# Substitutions in a nanobody against a Flavobacterium nucleotidyltransferase family protein

The starting design is a 119-residue nanobody (VHH) modelled on a nucleotidyltransferase family protein from Flavobacterium sp.

Target: MIFDNKKIKENLIALCIKHNVKFLFAFGSVIRDDFDENNSDIDLIVDINIENPIEKGEHLMQFWSELEQLFHKKVDLLSSNSIKNPILKQEIENSKKLIYAA

Starting nanobody: EVQLVESGGGLVQPGGSLRLSCAASGRTISGWVLGWFRQAPGQEREFVALINWSGRRADYSDSAKGRFTISRDNAKNTVYLQMNSLKPEDTGVYFCAAYDASYSTNIYWGQGTQVTVSS

Predicted starting complex, target first:
Amino acid sequence: MIFDNKKIKENLIALCIKHNVKFLFAFGSVIRDDFDENNSDIDLIVDINIENPIEKGEHLMQFWSELEQLFHKKVDLLSSNSIKNPILKQEIENSKKLIYAA
Amino acid sequence: EVQLVESGGGLVQPGGSLRLSCAASGRTISGWVLGWFRQAPGQEREFVALINWSGRRADYSDSAKGRFTISRDNAKNTVYLQMNSLKPEDTGVYFCAAYDASYSTNIYWGQGTQVTVSS
């Protein structure tokens, strides 16, 4: 997986610390055999440990773009509480992989 | 340089709807993360909604979920906020925001558009 690269992992940890990330999970093709390095987006779920609404929003916005810069790929970033589709929610819970925990 | 201009604000009764628009000029923002924030009188600006580059993924504050929808039209260099079931608590100035880490270390903000929900 892309997350096992030492350089990427070290930089990812630094970004998570910068943005006060509590948990970061991966799901979808990036953790499966059908990930296409040229065409697939990276699907992530984040829990940012910030209660102030403006601060949290700014951190989410910055973290999202910085992840895309780190991976050189498009990232679909979801907050843990924003998942509304029950089928998607079930699939994520059954298959998600922990990438970072504070 | 990137300039963001919001429009579509106004006075609306509780339960009503408004659609906000934010047009960018000076540079295409099609690869950028975009969002809406709001500021009530005497309060700090707060997060309302964020949307990814493709428009397929969006994140919302608890107060916006189920009532507001963020969308984008990359061909028009524009982001939207559809606001339904408006409440007096939604009153405030709504700001468009845009960010790209490869372009700048700072978030770009519009000047805001006033939304007033009052009977």
């Amino acid at each position: 997986m892309i997350f096992d690269n030492k350089k990427i992992k070290e930089n990812l940890i630094a970004l998570c610390i910068k943005h006060n990330v509590k948990f970061l999970f991966a799901f979808g093709s990036v953790i499966r055999d059908d990930f296409d390095e040229n065409n697939s987006d990276i699907d992530l779920i984040v829990d940012i440990n910030i209660e102030n609404p403006i601060e949290k929003g700014e951190h989410l916005m910055q973290f999202w773009s910085e992840l895309e810069q780190l991976f050189h790929k498009k990232v679909d970033l979801l907050s843990s509480n924003s998942i509304k589709n029950p089928i998607l929610k079930q699939e994520i819970e059954n298959s998600k992989k922990l990438i970072y925990a504070a | 340089e990137v300039q963001l201009v919001e429009s579509g604000g106004g006075l609306v009764q509780p339960g009503g709807s408004l659609r906000l628009s934010c047009a960018a000029s000076g540079r295409t923002i099609s690869g950028w993360v975009l969002g809406w924030f709001r500021q009530a009188p005497g309060q700090e600006r707060e997060f309302v909604a964020l949307i990814n580059w493709s428009g397929r993924r969006a994140d919302y504050s608890d107060s916006a979920k189920g009532r507001f929808t963020i969308s984008r039209d990359n061909a028009k260099n524009t982001v939207y906020l559809q606001m339904n079931s408006l409440k007096p608590e939604d009153t405030g100035v709504y700001f468009c925001a845009a960010y790209d880490a490869s372009y700048s270390t700072n978030i770009y903000w519009g000047q805001g558009t006033q939304v007033t929900v009052s009977s």

The nanobody lies along the target helix running from Pro53 to Gln69. Its framework covers the start of that helix, CDR1 and CDR3 meet the middle, and CDR2 reaches past the target's Trp64 to neighbouring strands and loops. Numbering is sequential along each chain and follows no antibody scheme.

All structures and effects here come from a structure prediction model, and real binding may differ. Each mutant is compared with the parent, the best design so far.

## T105R

Thr105 in CDR3 only grazes the target's Gln62. Would T105R be a gain or a loss for binding?

Prediction: Neither one. Arginine also just brushes Gln62, and its charge finds no partner.

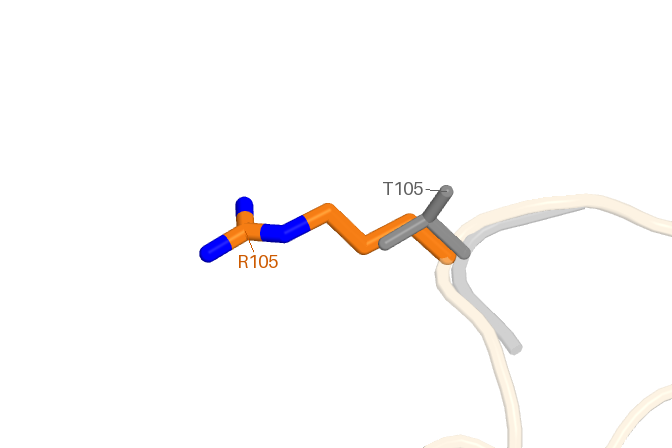
T105R, with the old side chain gray and the new one orange; target residues, blue in other close-ups, are too distant to be drawn. Only one of the repeated predictions is pictured each time, with dashes for its possible hydrogen bonds; the description keeps to bonds found in a majority of the models.

## D100S

Asp100 in CDR3 makes glancing contact with the target's Ser65. What does D100S do to affinity?

Prediction: Nothing meaningful. Serine keeps that faint contact, which suggests the negative charge contributes little.

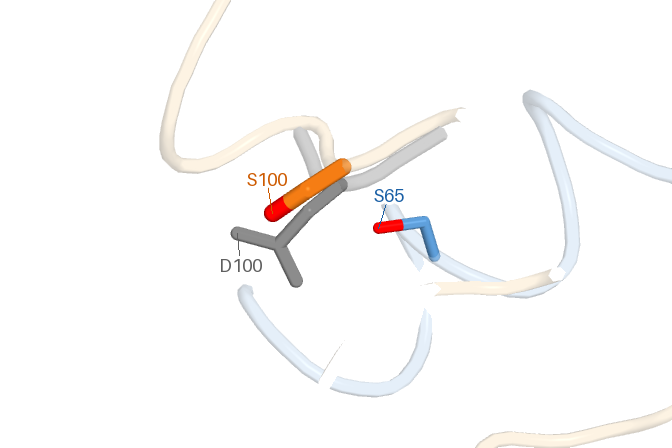
D100S with target Ser65.

## Y99E

Tyr99 in CDR3 rests against the target's Met61, Gln62 and Ser65. Is Y99E expected to enhance or reduce affinity?

Prediction: Expected to reduce it sharply. No reliable binding pose emerges. Glutamate probably fails because it replaces a broad ring with a charge beside the greasy methionine.

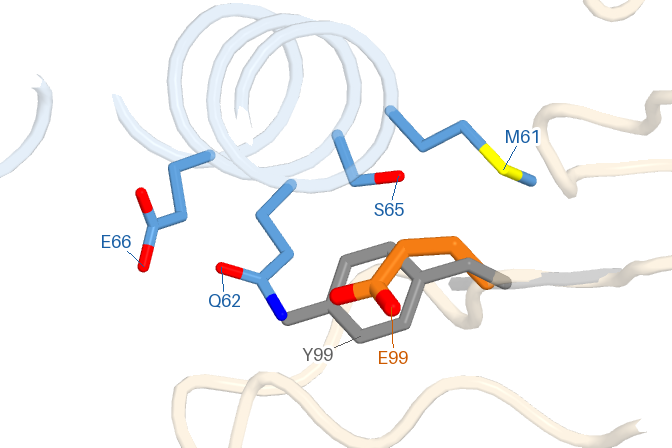
Y99E with target Met61, Gln62, Ser65 and Glu66.

## W53R

Trp53 in CDR2 lies against the target's Glu68 and Lys74. If we swap in W53R, does the binder hold on any differently?

Prediction: Not really. Arginine forms a salt bridge with Glu68 but gives up Lys74, so the two changes may cancel.

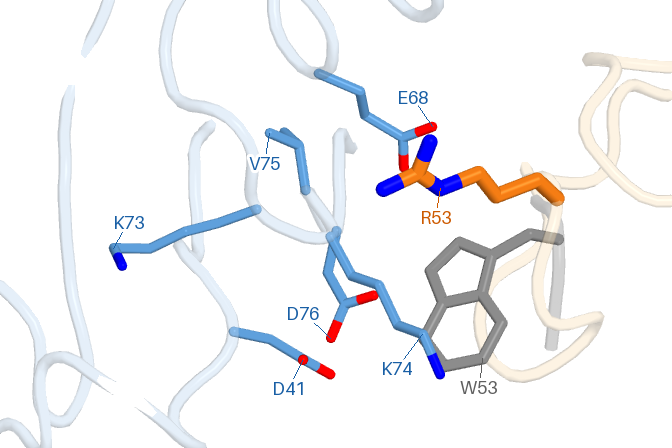
W53R amid target residues including Glu68, Lys74 and Asp76.

## Y99F

The parent's Tyr99 covers Met61, Gln62 and Ser65 on the target helix. Would Y99F raise or lower binding?

Prediction: It would likely leave binding unchanged. Phenylalanine keeps all these contacts, so the hydroxyl appears dispensable.

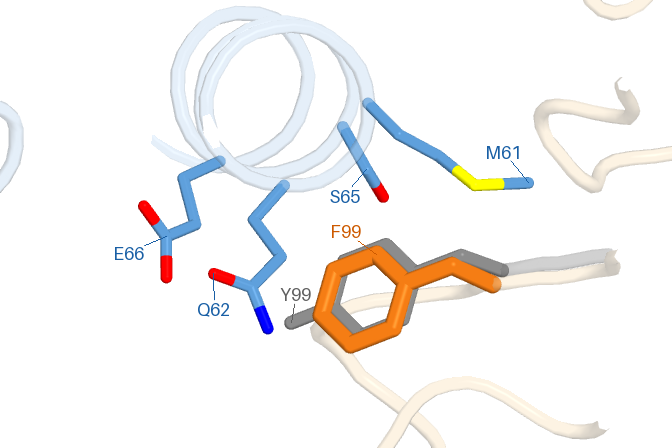
Y99F with target Met61, Gln62, Ser65 and Glu66.

## D100N + I107H

In CDR3, Asp100 skims the target's Ser65, while Ile107 sits against its Glu58, Met61 and Gln62. Would D100N + I107H be a gain or a loss?

Prediction: A loss, and the mutant's placement becomes uncertain. A polar histidine beside Met61 is the likelier cause, since position 100 tolerates serine, but neither substitution is tested alone.

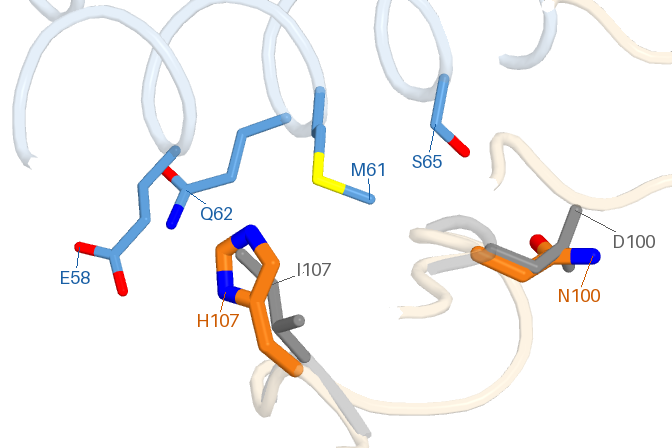
D100N + I107H with target Glu58, Met61, Gln62 and Ser65.

## L34T

Leu34 in CDR1 has only marginal contact with the target's Met61. What does L34T do to affinity?

Prediction: Affinity holds steady. Threonine is just as marginal, so this position seems to supply little binding surface.

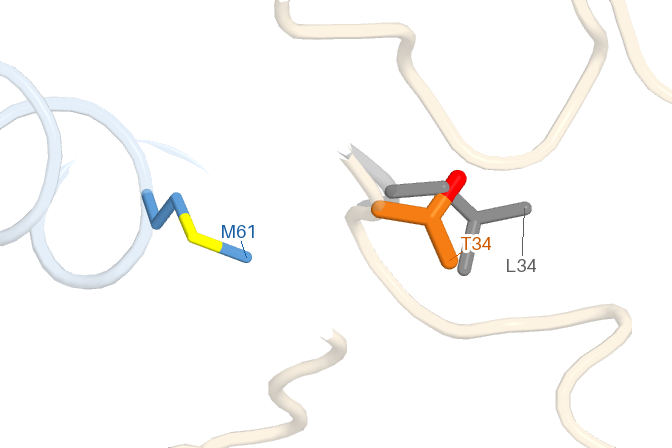
L34T with target Met61.

## D59H + A101S

Asp59 in CDR2 hydrogen-bonds to the target's Ser79. Ala101 in CDR3 touches the target's Ser65 and Glu66, with a hydrogen bond from its backbone to Ser65. Is D59H + A101S expected to enhance or reduce affinity?

Prediction: Expected to do neither. His59 trades the Ser79 bond for one to the target's Leu77 backbone and lies against Leu60, Trp64, Leu78 and Ser79. Ser101 keeps its backbone bond and adds a hydrogen bond to the target's Gln69, while the binder's Arg57 gains a salt bridge to Asp41. The contacts do not explain why these additions bring no benefit.

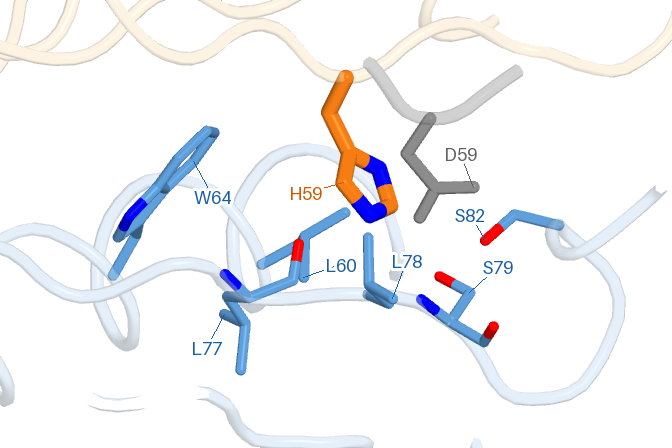
D59H with target Leu60, Trp64, Leu77, Leu78 and Ser79.

## Y99L

Tyr99 lays its ring across the target's Met61, Gln62 and Ser65. With Y99L, does the binder hold on any differently?

Prediction: Yes, it loses hold, and no dependable pose is found. Phenylalanine is tolerated while leucine and glutamate are not, so the site seems to need a flat aromatic ring beyond mere hydrophobicity.

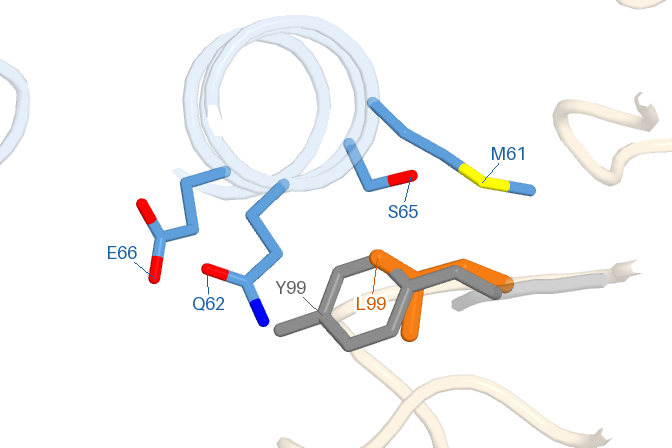
Y99L with target Met61, Gln62, Ser65 and Glu66.

## A101P

Ala101 touches the target's Ser65 and Glu66, and its backbone hydrogen-bonds to Ser65. Would A101P raise or lower binding?

Prediction: Lower it greatly, most likely. The model cannot settle on a pose. Proline has no amide hydrogen and restricts the backbone, so it probably disrupts the bond that alanine and serine both make.

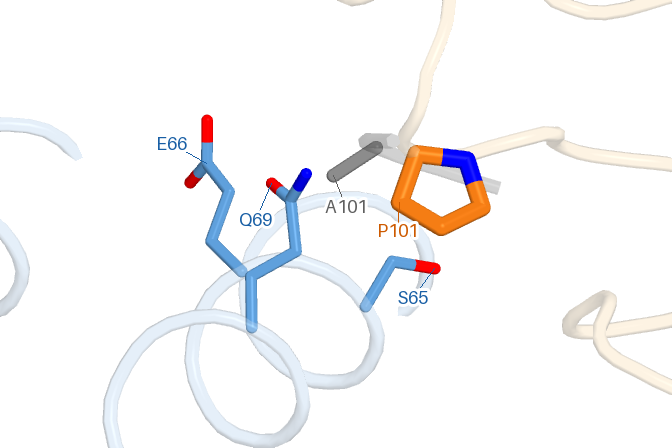
A101P with target Ser65, Glu66 and Gln69.

## D100Y

Asp100 is only just within reach of the target's Ser65. Would D100Y be a gain or a loss?

Prediction: Neither one. Even this large ring only skims Ser65, suggesting that the side chain points mostly away from the target.

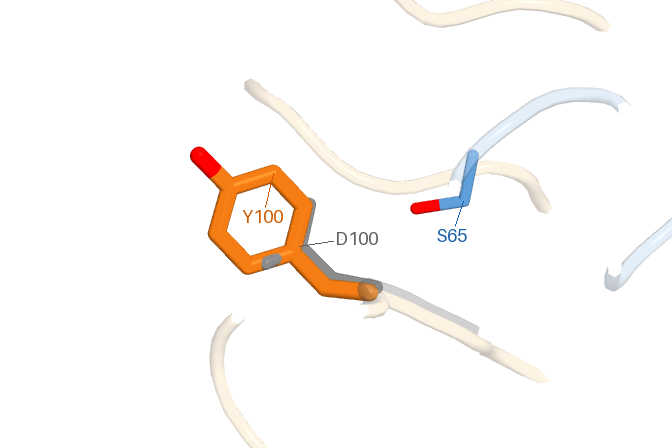
D100Y with target Ser65.

## D59Y

Asp59 touches and hydrogen-bonds to the target's Ser79. What does D59Y do to affinity?

Prediction: Raises it, and this mutant becomes the parent. Tyrosine gives up that hydrogen bond but nestles against the target's Leu60, Trp64, Leu77 and Ser79. Histidine reaches the same largely hydrophobic patch without benefit when paired with A101S, so tyrosine's larger, less polar ring may fill it better.

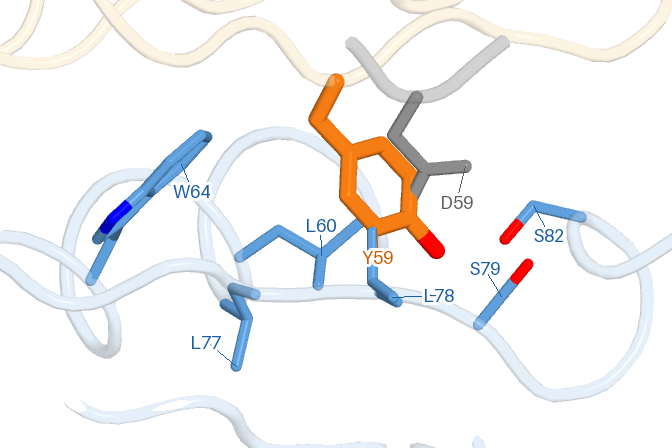
D59Y with target Leu60, Trp64, Leu77, Leu78 and Ser79.

## R56Q

Arg56 in CDR2 pairs with the target's Asp41 in the starting design but has no lasting target contact in the current parent. Is R56Q expected to enhance or reduce affinity?

Prediction: Expected to do neither. Glutamine is equally unengaged, so there is apparently little to lose in this pose.

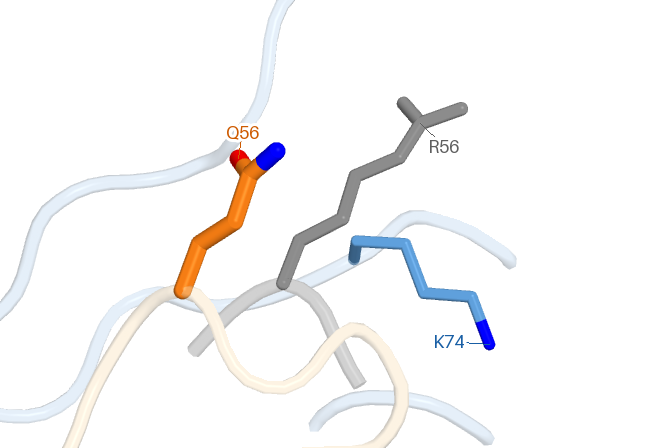
R56Q with target Lys74.

## V33F + N52D

Val33 in CDR1 fits against the target's Met61, Trp64 and Ser65, and the binder's Asn52 in CDR2 leans on Trp64. With V33F + N52D, does the binder hold on any differently?

Prediction: Yes, it loses much of its hold. Phe33 keeps Trp64 and Ser65 but leaves Met61 for Glu68, while Asp52 stays on Trp64. The binder's Tyr59 gains hydrogen bonds to the backbone of target Leu77 and Leu78, but its Lys65 comes near the target's like-charged Lys84. Crowding by phenylalanine or repulsion between Asp52 and nearby target acids could be responsible; their effects cannot be separated.

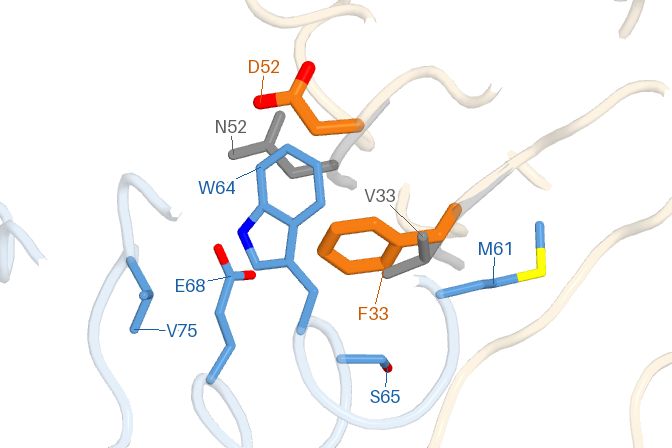
V33F + N52D with target Met61, Trp64, Ser65, Glu68 and Val75.

## A58G

Ala58 in CDR2 only brushes the target's Trp64. Would A58G raise or lower binding?

Prediction: Raise it, most likely, and the parent now carries D59Y + A58G. Glycine makes no lasting contact itself. Elsewhere, the binder's Asn52 gains hydrogen bonds to the target's Glu68 and Val75 backbone, and the binder's Glu44 gains one to the target's own Asn52. The binder's Phe37 loses its packing against Glu58, as does its Arg57 against Trp64 and Asp76. Glycine's flexibility may let CDR2 settle into a better fit.

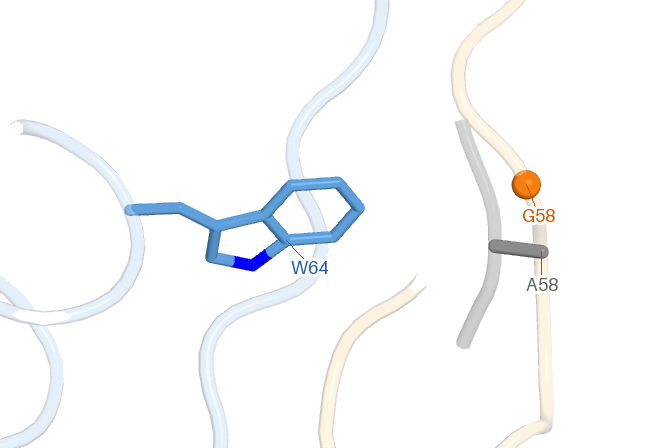
A58G with target Trp64.

## S30R

Ser30 in CDR1 makes no consistent contact with the target. Would S30R be a gain or a loss?

Prediction: Neither one. Arginine makes none either, probably because the position is too far from the target.

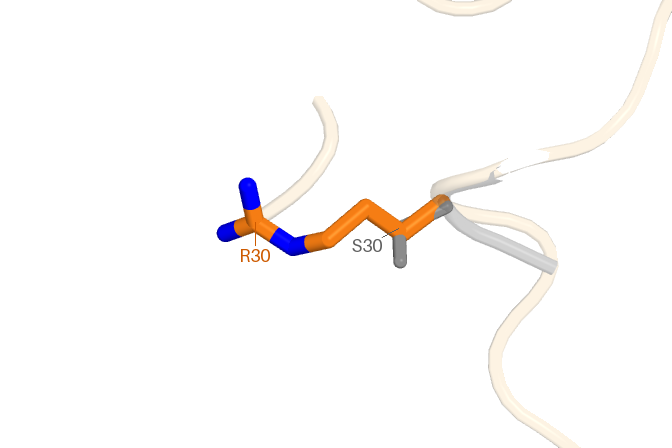
S30R, with no target residue near enough to be drawn.

## L34Q + A101T

Leu34 grazes the target's Met61. Ala101 touches the target's Ser65 and Glu66 and bonds to Ser65 through its backbone. What does L34Q + A101T do to affinity?

Prediction: Raises it, and both substitutions are kept. Gln34 stays peripheral, while Thr101 preserves alanine's contacts and also reaches the target's Gln69. The binder's Arg56 and Arg57 gain salt bridges to the target's Asp43, and Arg56 now rests against Asp76. Threonine's extra bulk may help, or Gln34 may shift the loops indirectly, but neither can be credited alone.

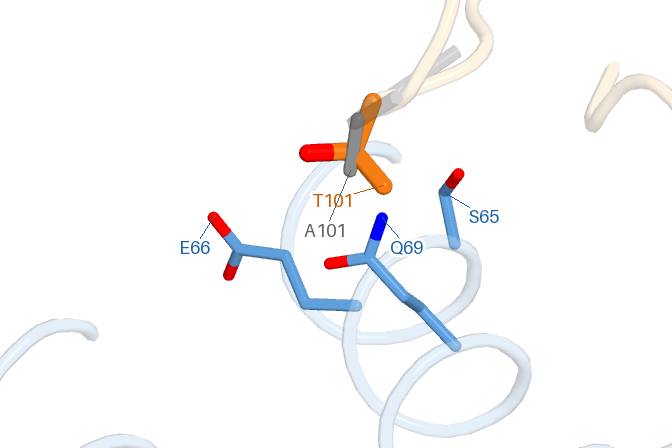
A101T with target Ser65, Glu66 and Gln69.

## What this target wants

The best design carries L34Q + A58G + D59Y + A101T. It is predicted to bind far better than the start, with a confidently modelled interface.

Final nanobody: EVQLVESGGGLVQPGGSLRLSCAASGRTISGWVQGWFRQAPGQEREFVALINWSGRRGYYSDSAKGRFTISRDNAKNTVYLQMNSLKPEDTGVYFCAAYDTSYSTNIYWGQGTQVTVSS

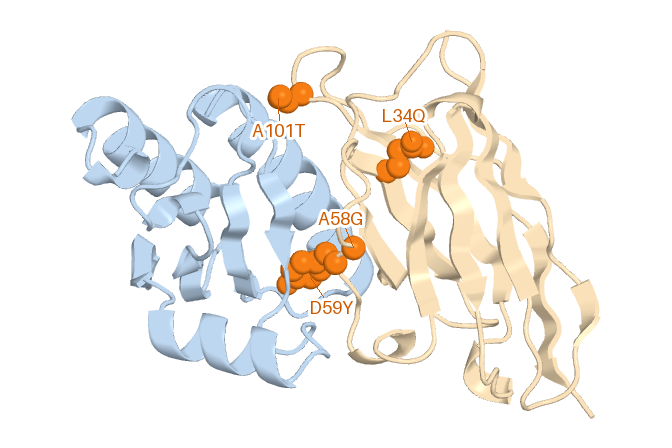
The final complex, with the target pale blue, the binder pale orange and the side chains that differ from the start as orange spheres.

The predictions favor nonpolar cover for the target's Leu60, Met61 and Trp64, supplied by the binder's Val33, Leu50 and Ile107 along with rings at 59 and 99. Position 99 accepts tyrosine or phenylalanine. Position 59 does best with tyrosine, which in the final model also hydrogen-bonds to the target's Val46 backbone. The framework's Phe37, Phe47 and Trp109 cover the start of the helix, though none is varied here.

Around this core, the models favor glycine at binder position 58 and a small residue at 101 that keeps the backbone bond to the target's Ser65. The binder's Asn52 supplies hydrogen bonds, and its Arg56 and Arg57 meet the acidic patch of Asp41, Asp43 and Asp76, although Arg56 is replaceable in an earlier parent.

The predictions argue against glutamate or leucine at 99, proline at 101, and the pairs V33F + N52D and D100N + I107H. The single substitutions tried at 30, 53, 100 and 105 leave predicted binding much as it was.